The surface we set out to cover was a patch of helices and adjoining loops on a bacterial toxin of the death-on-curing family, from a type II toxin-antitoxin system. Our binder was a nanobody, numbered here sequentially along its chain.

The target sequence: MRLIYFTSDYAIKIHDKIIEISGGREGIKDFGNIDSPLHHIQNDDYYPTFEEKLTHLIFSFNKFHAFNDGNKRTSIAMGAFFLEVNGLEPEFDY

The starting nanobody: EVQLLESGGGEVQPGGSLRLSCAASGFTVDDYYMSWYRQAPGKQREWVSVILPSGRIYYAESVKGRFTISRDNAKNTLYLQMSSLRAEDTAVYYCAKHPGIDDRGPDIYWGQGTLVTVKP

A model of the two together, with the target as the first chain:
Amino acid sequence: MRLIYFTSDYAIKIHDKIIEISGGREGIKDFGNIDSPLHHIQNDDYYPTFEEKLTHLIFSFNKFHAFNDGNKRTSIAMGAFFLEVNGLEPEFDY
Amino acid sequence: EVQLLESGGGEVQPGGSLRLSCAASGFTVDDYYMSWYRQAPGKQREWVSVILPSGRIYYAESVKGRFTISRDNAKNTLYLQMSSLRAEDTAVYYCAKHPGIDDRGPDIYWGQGTLVTVKP
């Protein structure tokens, strides 16, 4: 099973749509804080499971302030979309 | 083999202009996300601008409207045109190559930096 990962450009598009729909200040505060976590989660040595990748993705976008506004909203949306595009559900194995 | 060589820094009066250049080798600049960062004495490095392979451009709020990032594919060179310079723009400016889709690591490649001093 191969995972689908976001590019930095796609993550910015998600953020920009969130600001458009729900408001807030536009723009990027630090592009490196977008790009770095998106590459890190692809490394199975650091993040071997989907849940660890998902957790780091959400944490990074919530806490590292990649954007001027909407960081929490973006982190939640990216987590949800990361699950959806990969067809993975954490509760699948009950 | 990846090399980034910045130039164009110097001393300038407030309100002045400078053009920074970053000559790249070992890769093609328009295939990668390319950024400018800066670091003032005693402060953390801060992001200034990025240009994407698509040509889309983003700026930090503090420089928007005053700085323009661009690239010249024929010269494999990234530029930062700075205008309306202020004392707070004084910093060492770094060119940065972000990792590509095919890269295995998350590493950013940095240039040596070029000093911009805005005199009072």
């Amino acid at each position: 099973m191969r995972l689908i990962y976001f590019t930095s450009d796609y993550a910015i598009k998600i953020h920009d749509k969130i600001i458009e729909i729900s408001g807030g200040r536009e723009g990027i505060k630090d592009f490196g804080n977008i790009d770095s976590p998106l590459h890190h989660i692809q490394n199975d040595d650091y993040y071997p499971t989907f849940e660890e990748k998902l957790t780091h993705l959400i944490f990074s976008f919530n806490k590292f302030h990649a954007f001027n506004d909407g960081n929490k909203r973006t982190s939640i949306a990216m987590g949800a979309f990361f699950l959806e595009v990969n067809g993975l559900e954490p509760e699948f194995d009950y | 083999e990846v090399q980034l060589l910045e130039s164009g820094g110097g001393e300038v009066q407030p309100g002045g202009s400078l053009r920074l250049s970053c000559a790249a080798s070992g890769f093609t600049v328009d295939d990668y996300y390319m950024s400018w960062y800066r670091q003032a004495p005693g402060k953390q490095r801060e992001w200034v601008s990025v240009i994407l392979p698509s040509g889309r451009i983003y700026y930090a709020e503090s420089v928007k409207g005053r700085f323009t990032i661009s690239r010249d594919n024929a010269k494999n060179t990234l530029y930062l045109q700075m205008s309306s310079l202020r004392a707070e723009d004084t910093a060492v400016y770094y060119c940065a190559k972000h990792p590509g889709i095919d890269d295995r690591g998350p590493d950013i490649y940095w240039g040596q930096g070029t000093l911009v001093t805005v005199k009072p």

Every structure, and every gain, loss or tie, was a computational estimate rather than a measurement.

We began with Val50Met, in the binder's CDR2, where valine rested against the target's Phe31. With this mutation, the nanobody was predicted to bind far less readily. No reliable pose emerged, though methionine may simply have been too long for the space.

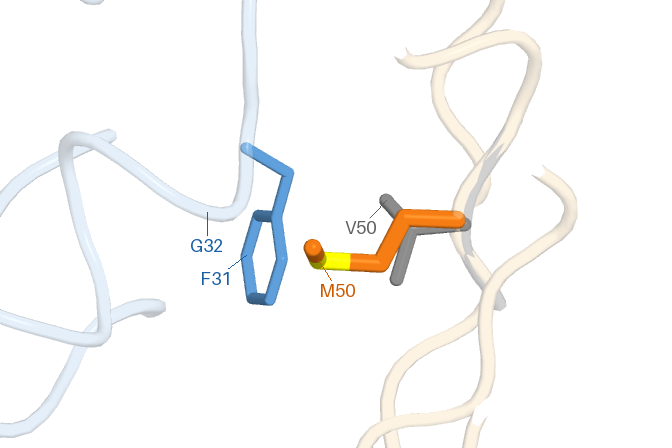
Val50Met laid onto the earlier pose near target Phe31 and Gly32, with the old side chain gray, the new one orange and target residues blue. Only one of the repeated predictions is pictured each time, with dashes for its possible hydrogen bonds; the discussion ignores those that don't recur across predictions.

His98Met changed a CDR3 residue that also touched the target's Phe31. The computed verdict was reduced affinity. This candidate could not be placed with confidence, so a need for histidine's ring was only a guess.

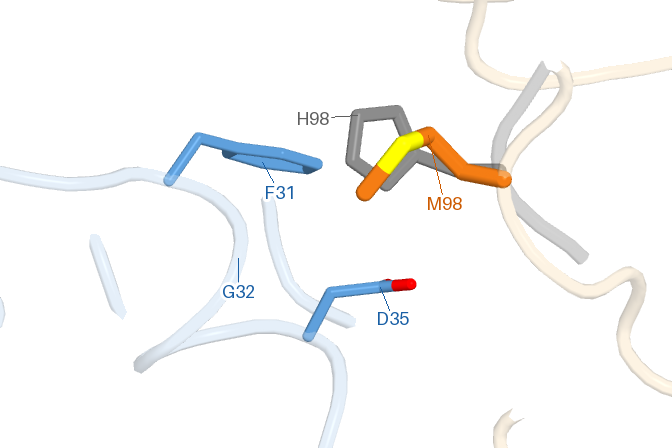
His98Met beside target Phe31, Gly32 and Asp35.

Next, His98Asn came with Tyr58Glu, replacing a CDR2 tyrosine that lay on the target's Ile12 and Ile28. If both went in, the prediction ran, binding would weaken. The pose was uncertain; a charge beside two greasy residues could have hurt, as could losing the histidine.

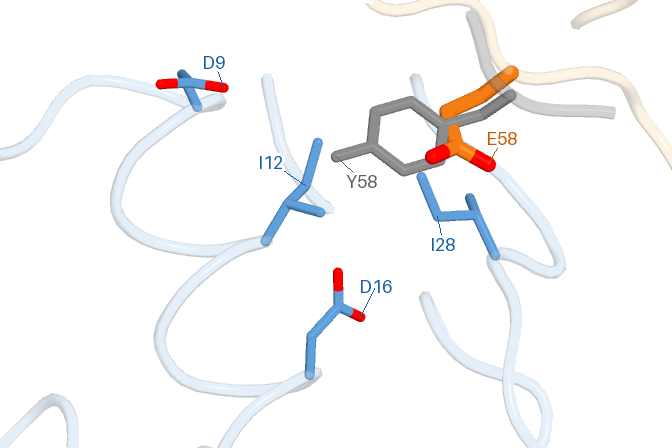
Tyr58Glu among target Asp9, Ile12, Asp16 and Ile28.

Tyr33Met removed a CDR1 ring from the target's Ser8 and Phe31, while Gly105Arg replaced a CDR3 glycine that grazed its His39. The thing to know about this pair was that it greatly weakened the modelled interaction. With no trustworthy pose, lost packing could not be separated from added bulk and charge.

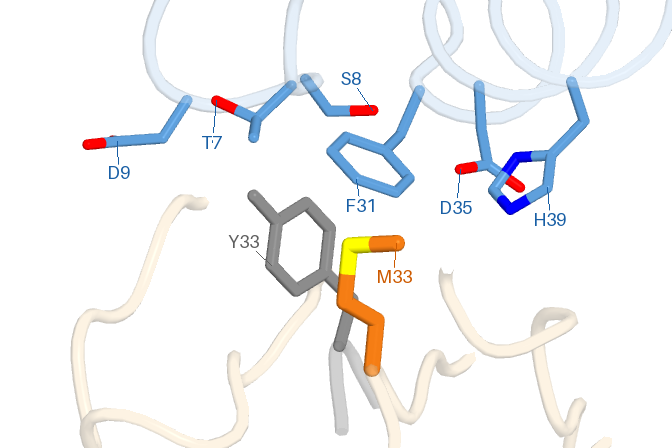
Tyr33Met with target residues including Ser8, Phe31 and Asp35.

Gly105His was then paired with Leu52Lys, at a CDR2 leucine that leaned on the target's Asp9. So altered, the binder was expected to bind less readily. Lysine near aspartate might have suggested a salt bridge, but no dependable pose supported one. The starting sequence remained our working design.

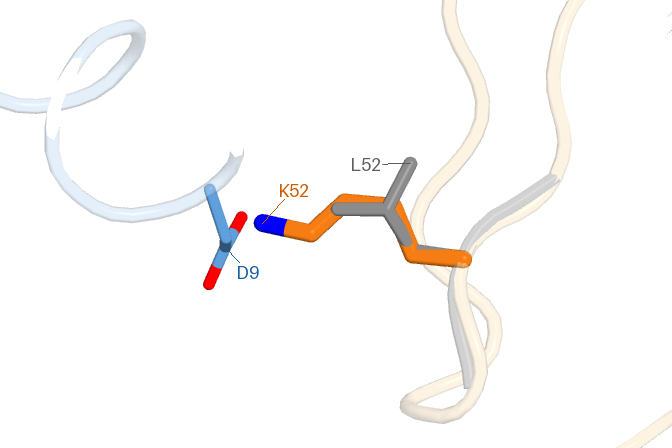
Leu52Lys laid onto the earlier pose, beside target Asp9.

Pro106Thr changed a CDR3 proline that sat against the target's His40. This one went down as enhancing predicted affinity. Threonine touched both His39 and His40 on the target and hydrogen-bonded to the latter, a polar contact that plausibly explained the gain. It entered the working design.

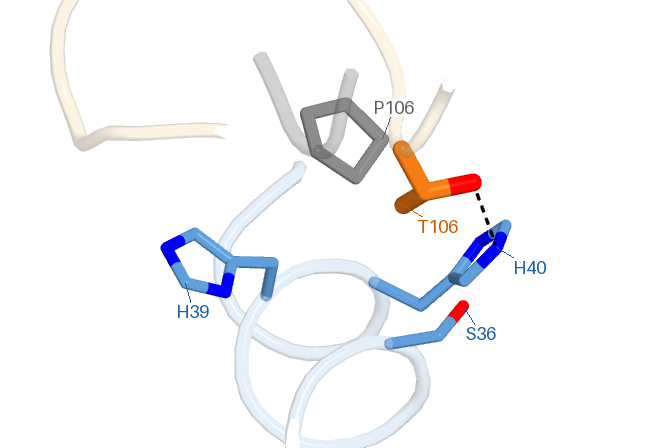
Pro106Thr near target Ser36, His39 and His40.

Leu52Phe returned to the leucine on the target's Asp9. Once it was introduced, predicted binding improved. Phenylalanine kept that contact and reached the target's Phe31, while binder Tyr33 picked up target Asp35. The broader ring probably filled out the packing around Phe31, and it too was carried forward.

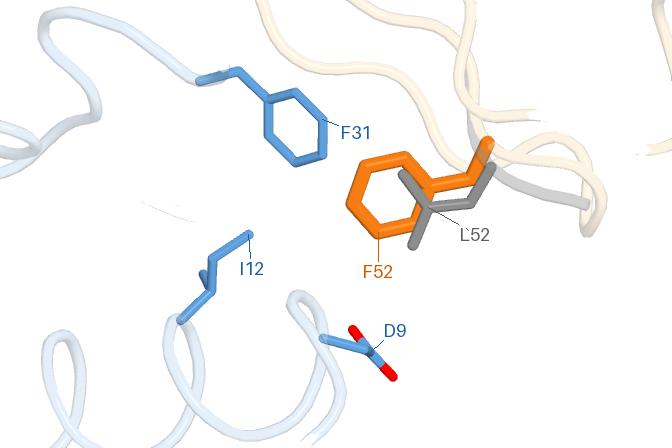
Leu52Phe beside target Asp9, Ile12 and Phe31.

Arg56Lys and Thr106Pro came together. The CDR2 arginine formed a salt bridge with target Asp9, close to the like charge of target Lys13, and the threonine touched the two histidines. The point about this pair was that it left the modelled interaction about the same. Lysine preserved both charge relationships, while proline touched only His40. The candidate was not kept.

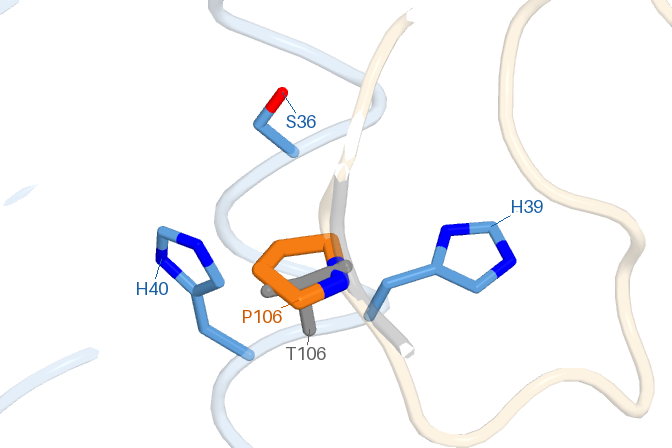
Thr106Pro, from the paired candidate, near target Ser36, His39 and His40.

Thr106Pro alone then removed that same hydrogen-bonding threonine. The nanobody was now predicted to bind less readily. Proline lay against target Ser36 and His40 without the hydrogen bond, a likely cost that Lys56 may have offset in the preceding pair. Threonine stayed.

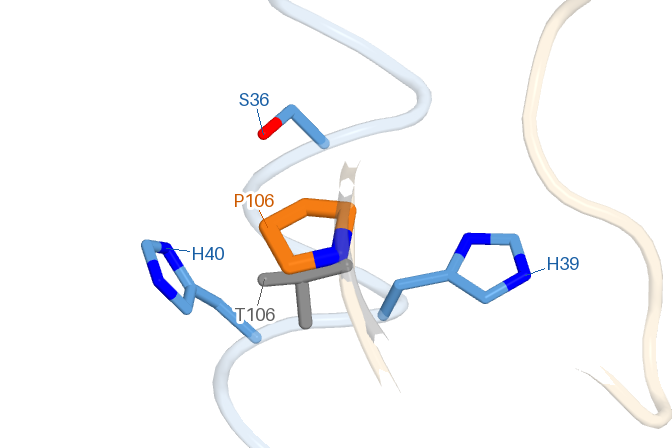
Thr106Pro alone, near target Ser36, His39 and His40.

Pro99Lys altered a CDR3 residue that held the target's His39 through packing and a backbone hydrogen bond. The computed verdict was neutral for affinity. Lysine kept both contacts, while binder Thr106 let go of the histidines and binder Asp107 took over His40. The exchange apparently broke even, and the working design stood.

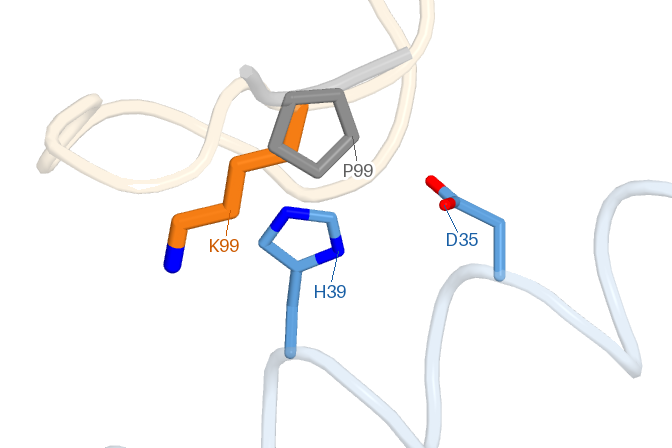
Pro99Lys beside target Asp35 and His39.

Then Pro99Lys and Thr106Pro were combined, changing both of those histidine-contacting residues at once. If they went in together, the calculation said, binding would improve. Lys99 still held target His39, and Pro106 made no lasting contact, but binder Ile101 gained His39 and binder Asp107 packed and hydrogen-bonded with target Ser36. Neither mutation had helped alone, so together they probably let the loop settle differently. This became the working design, with Phe52 retained.

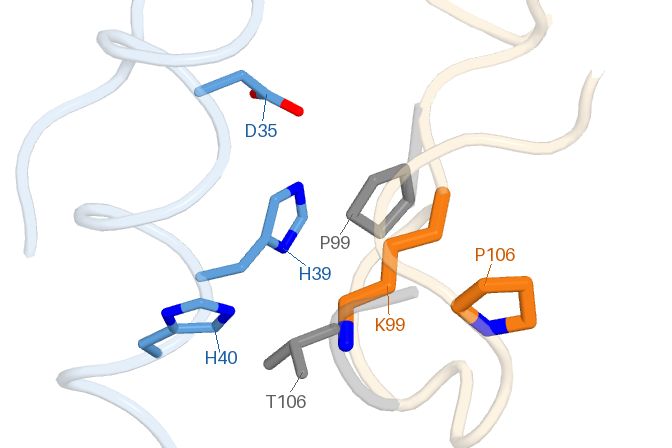
Pro99Lys and Thr106Pro with target Asp35, His39 and His40.

Asp30Ser, in the binder's CDR1, changed a residue with no persistent target contact. What mattered here was that the predicted interaction hardly moved. Serine stayed clear of the target too, presumably explaining the tie, and was not adopted.

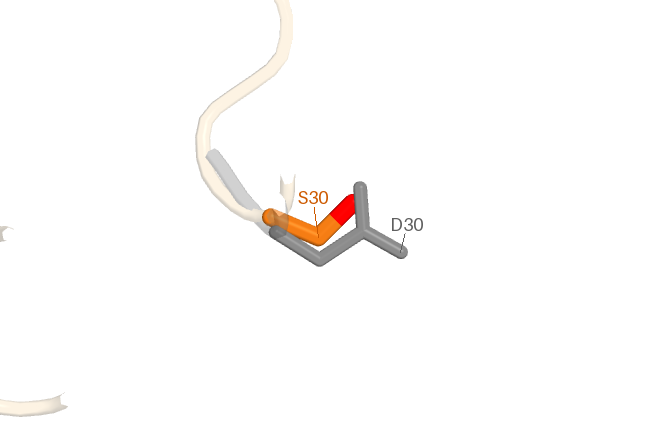
The binder's Asp30Ser, with no target residue near enough to draw.

His98Gln revisited the histidine against the target's Phe31. Carrying it, the nanobody was expected to bind far less readily. Glutamine still touched Phe31, but binder Asp107 lost its hydrogen bond to target Ser36. Histidine may therefore have supported the loop's shape as well as meeting the target.

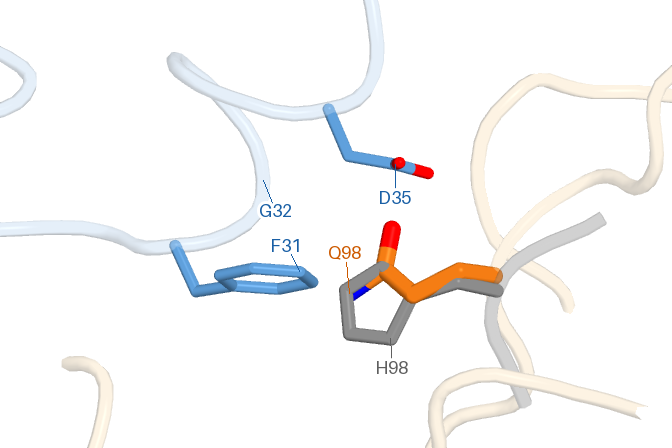
His98Gln beside target Phe31, Gly32 and Asp35.

His98Arg replaced that ring again, alongside Ile108Leu, at a CDR3 residue that brushed target Gly32. This pair went down as sharply reducing computed affinity. Arginine left Phe31 for a salt bridge with target Asp35 and contact with His39, while leucine only skimmed Asp35. Binder Tyr33 and Phe52 gained contacts, but Tyr33 lost target Ser8, and framework Tyr37 lost its hold on target Asp30. The binder seemed to have shifted unfavorably, though neither mutation could be singled out.

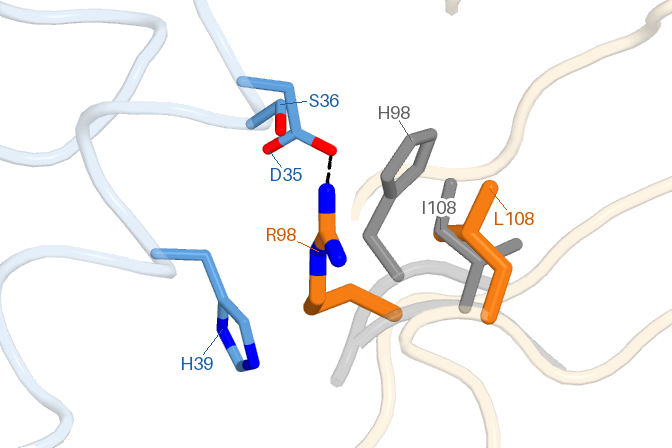
His98Arg and Ile108Leu near target Asp35, Ser36 and His39, with the old binder laid onto the new pose.

Tyr58Phe took the hydroxyl off the ring covering target Ile12 and Ile28. When it was introduced, predicted binding stayed about the same. Both contacts survived, suggesting that the ring did the work. The working design kept tyrosine.

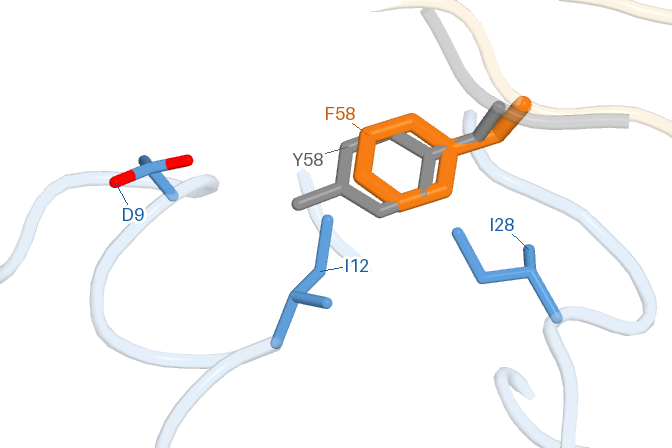
Tyr58Phe beside target Asp9, Ile12 and Ile28.

Ile108Tyr enlarged the residue that just reached target Gly32. The thing to know was that it weakened the modelled interaction. Tyrosine did settle against Gly32, but binder Ile101 lost target His39 and binder Asp107 lost target Ser36. Its bulk probably displaced the rest of the loop.

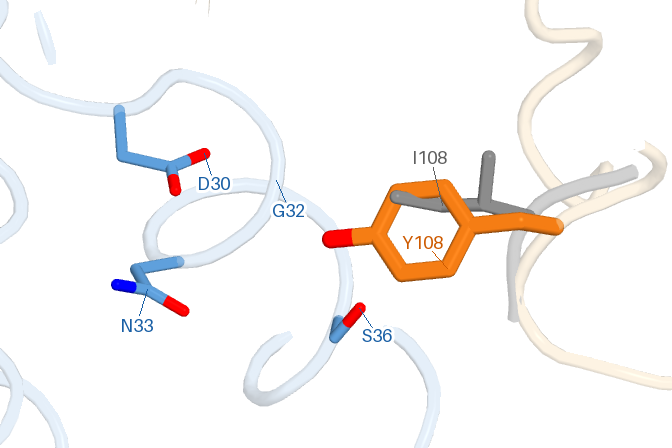
Ile108Tyr among target Asp30, Gly32, Asn33 and Ser36.

Lys99Gln changed the lysine that packed against target His39 and shared a backbone hydrogen bond with it. This candidate was predicted to bind less readily. The packing remained, but that hydrogen bond went, as did the one from binder Asp107 to target Ser36. Again, a change in loop shape was a likely cause.

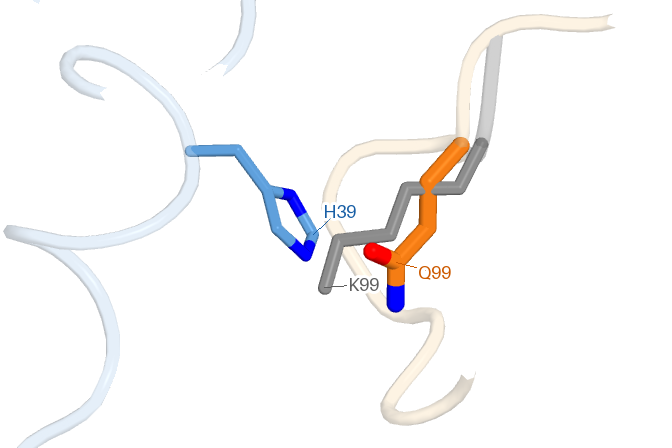
Lys99Gln beside target His39.

Tyr58Pro and Ile108Leu replaced the ring on target Ile12 and Ile28 and the light touch on target Gly32. The computed verdict was much lower affinity. Proline reached only Ile28, leucine made no stable contact, and binder Tyr33 lost target Asp35. The missing ring was a plausible cause, but the leucine could have contributed.

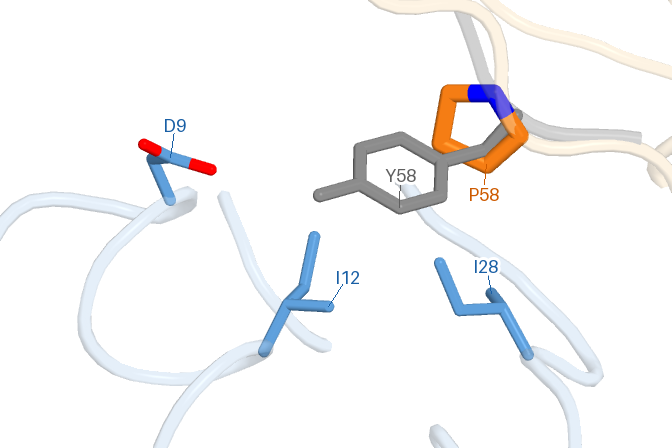
Tyr58Pro beside target Asp9, Ile12 and Ile28.

The best design overall was therefore the one carrying Leu52Phe and Pro99Lys, with position 106 back at proline. Its interface was confidently modelled, and its predicted binding ranked far above that of the start.

Its sequence: EVQLLESGGGEVQPGGSLRLSCAASGFTVDDYYMSWYRQAPGKQREWVSVIFPSGRIYYAESVKGRFTISRDNAKNTLYLQMSSLRAEDTAVYYCAKHKGIDDRGPDIYWGQGTLVTVKP

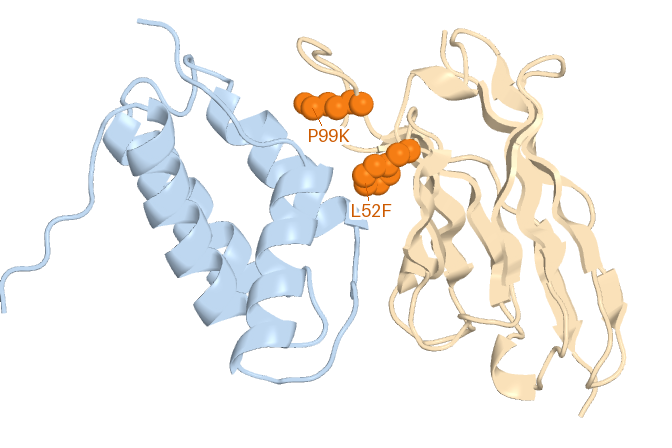
The whole final complex, with the target pale blue, the binder pale orange and side chains that differ from the start as orange spheres.

So what did this target want? The predictions favored a close-fitting, largely aromatic surround for its Phe31, built from the binder's Tyr33, Trp47, Phe52 and His98, with a compact valine at 50. They favored a ring at binder position 58, tyrosine or phenylalanine, over the target's two isoleucines. The preferred interface also kept binder Tyr37 hydrogen-bonded to target Asp30, and a positive side chain at 56 paired with target Asp9.

In CDR3, the predictions favored Lys99 and Pro106 as a pair, with Lys99 and Ile101 on the target's His39 and Asp107 hydrogen-bonded to its Ser36 and His40. They went against every candidate that replaced binder His98, and against methionine at 50, glutamine at 99 and tyrosine at 108. They also warned against gaining one contact at the expense of those the rest of the loop already made.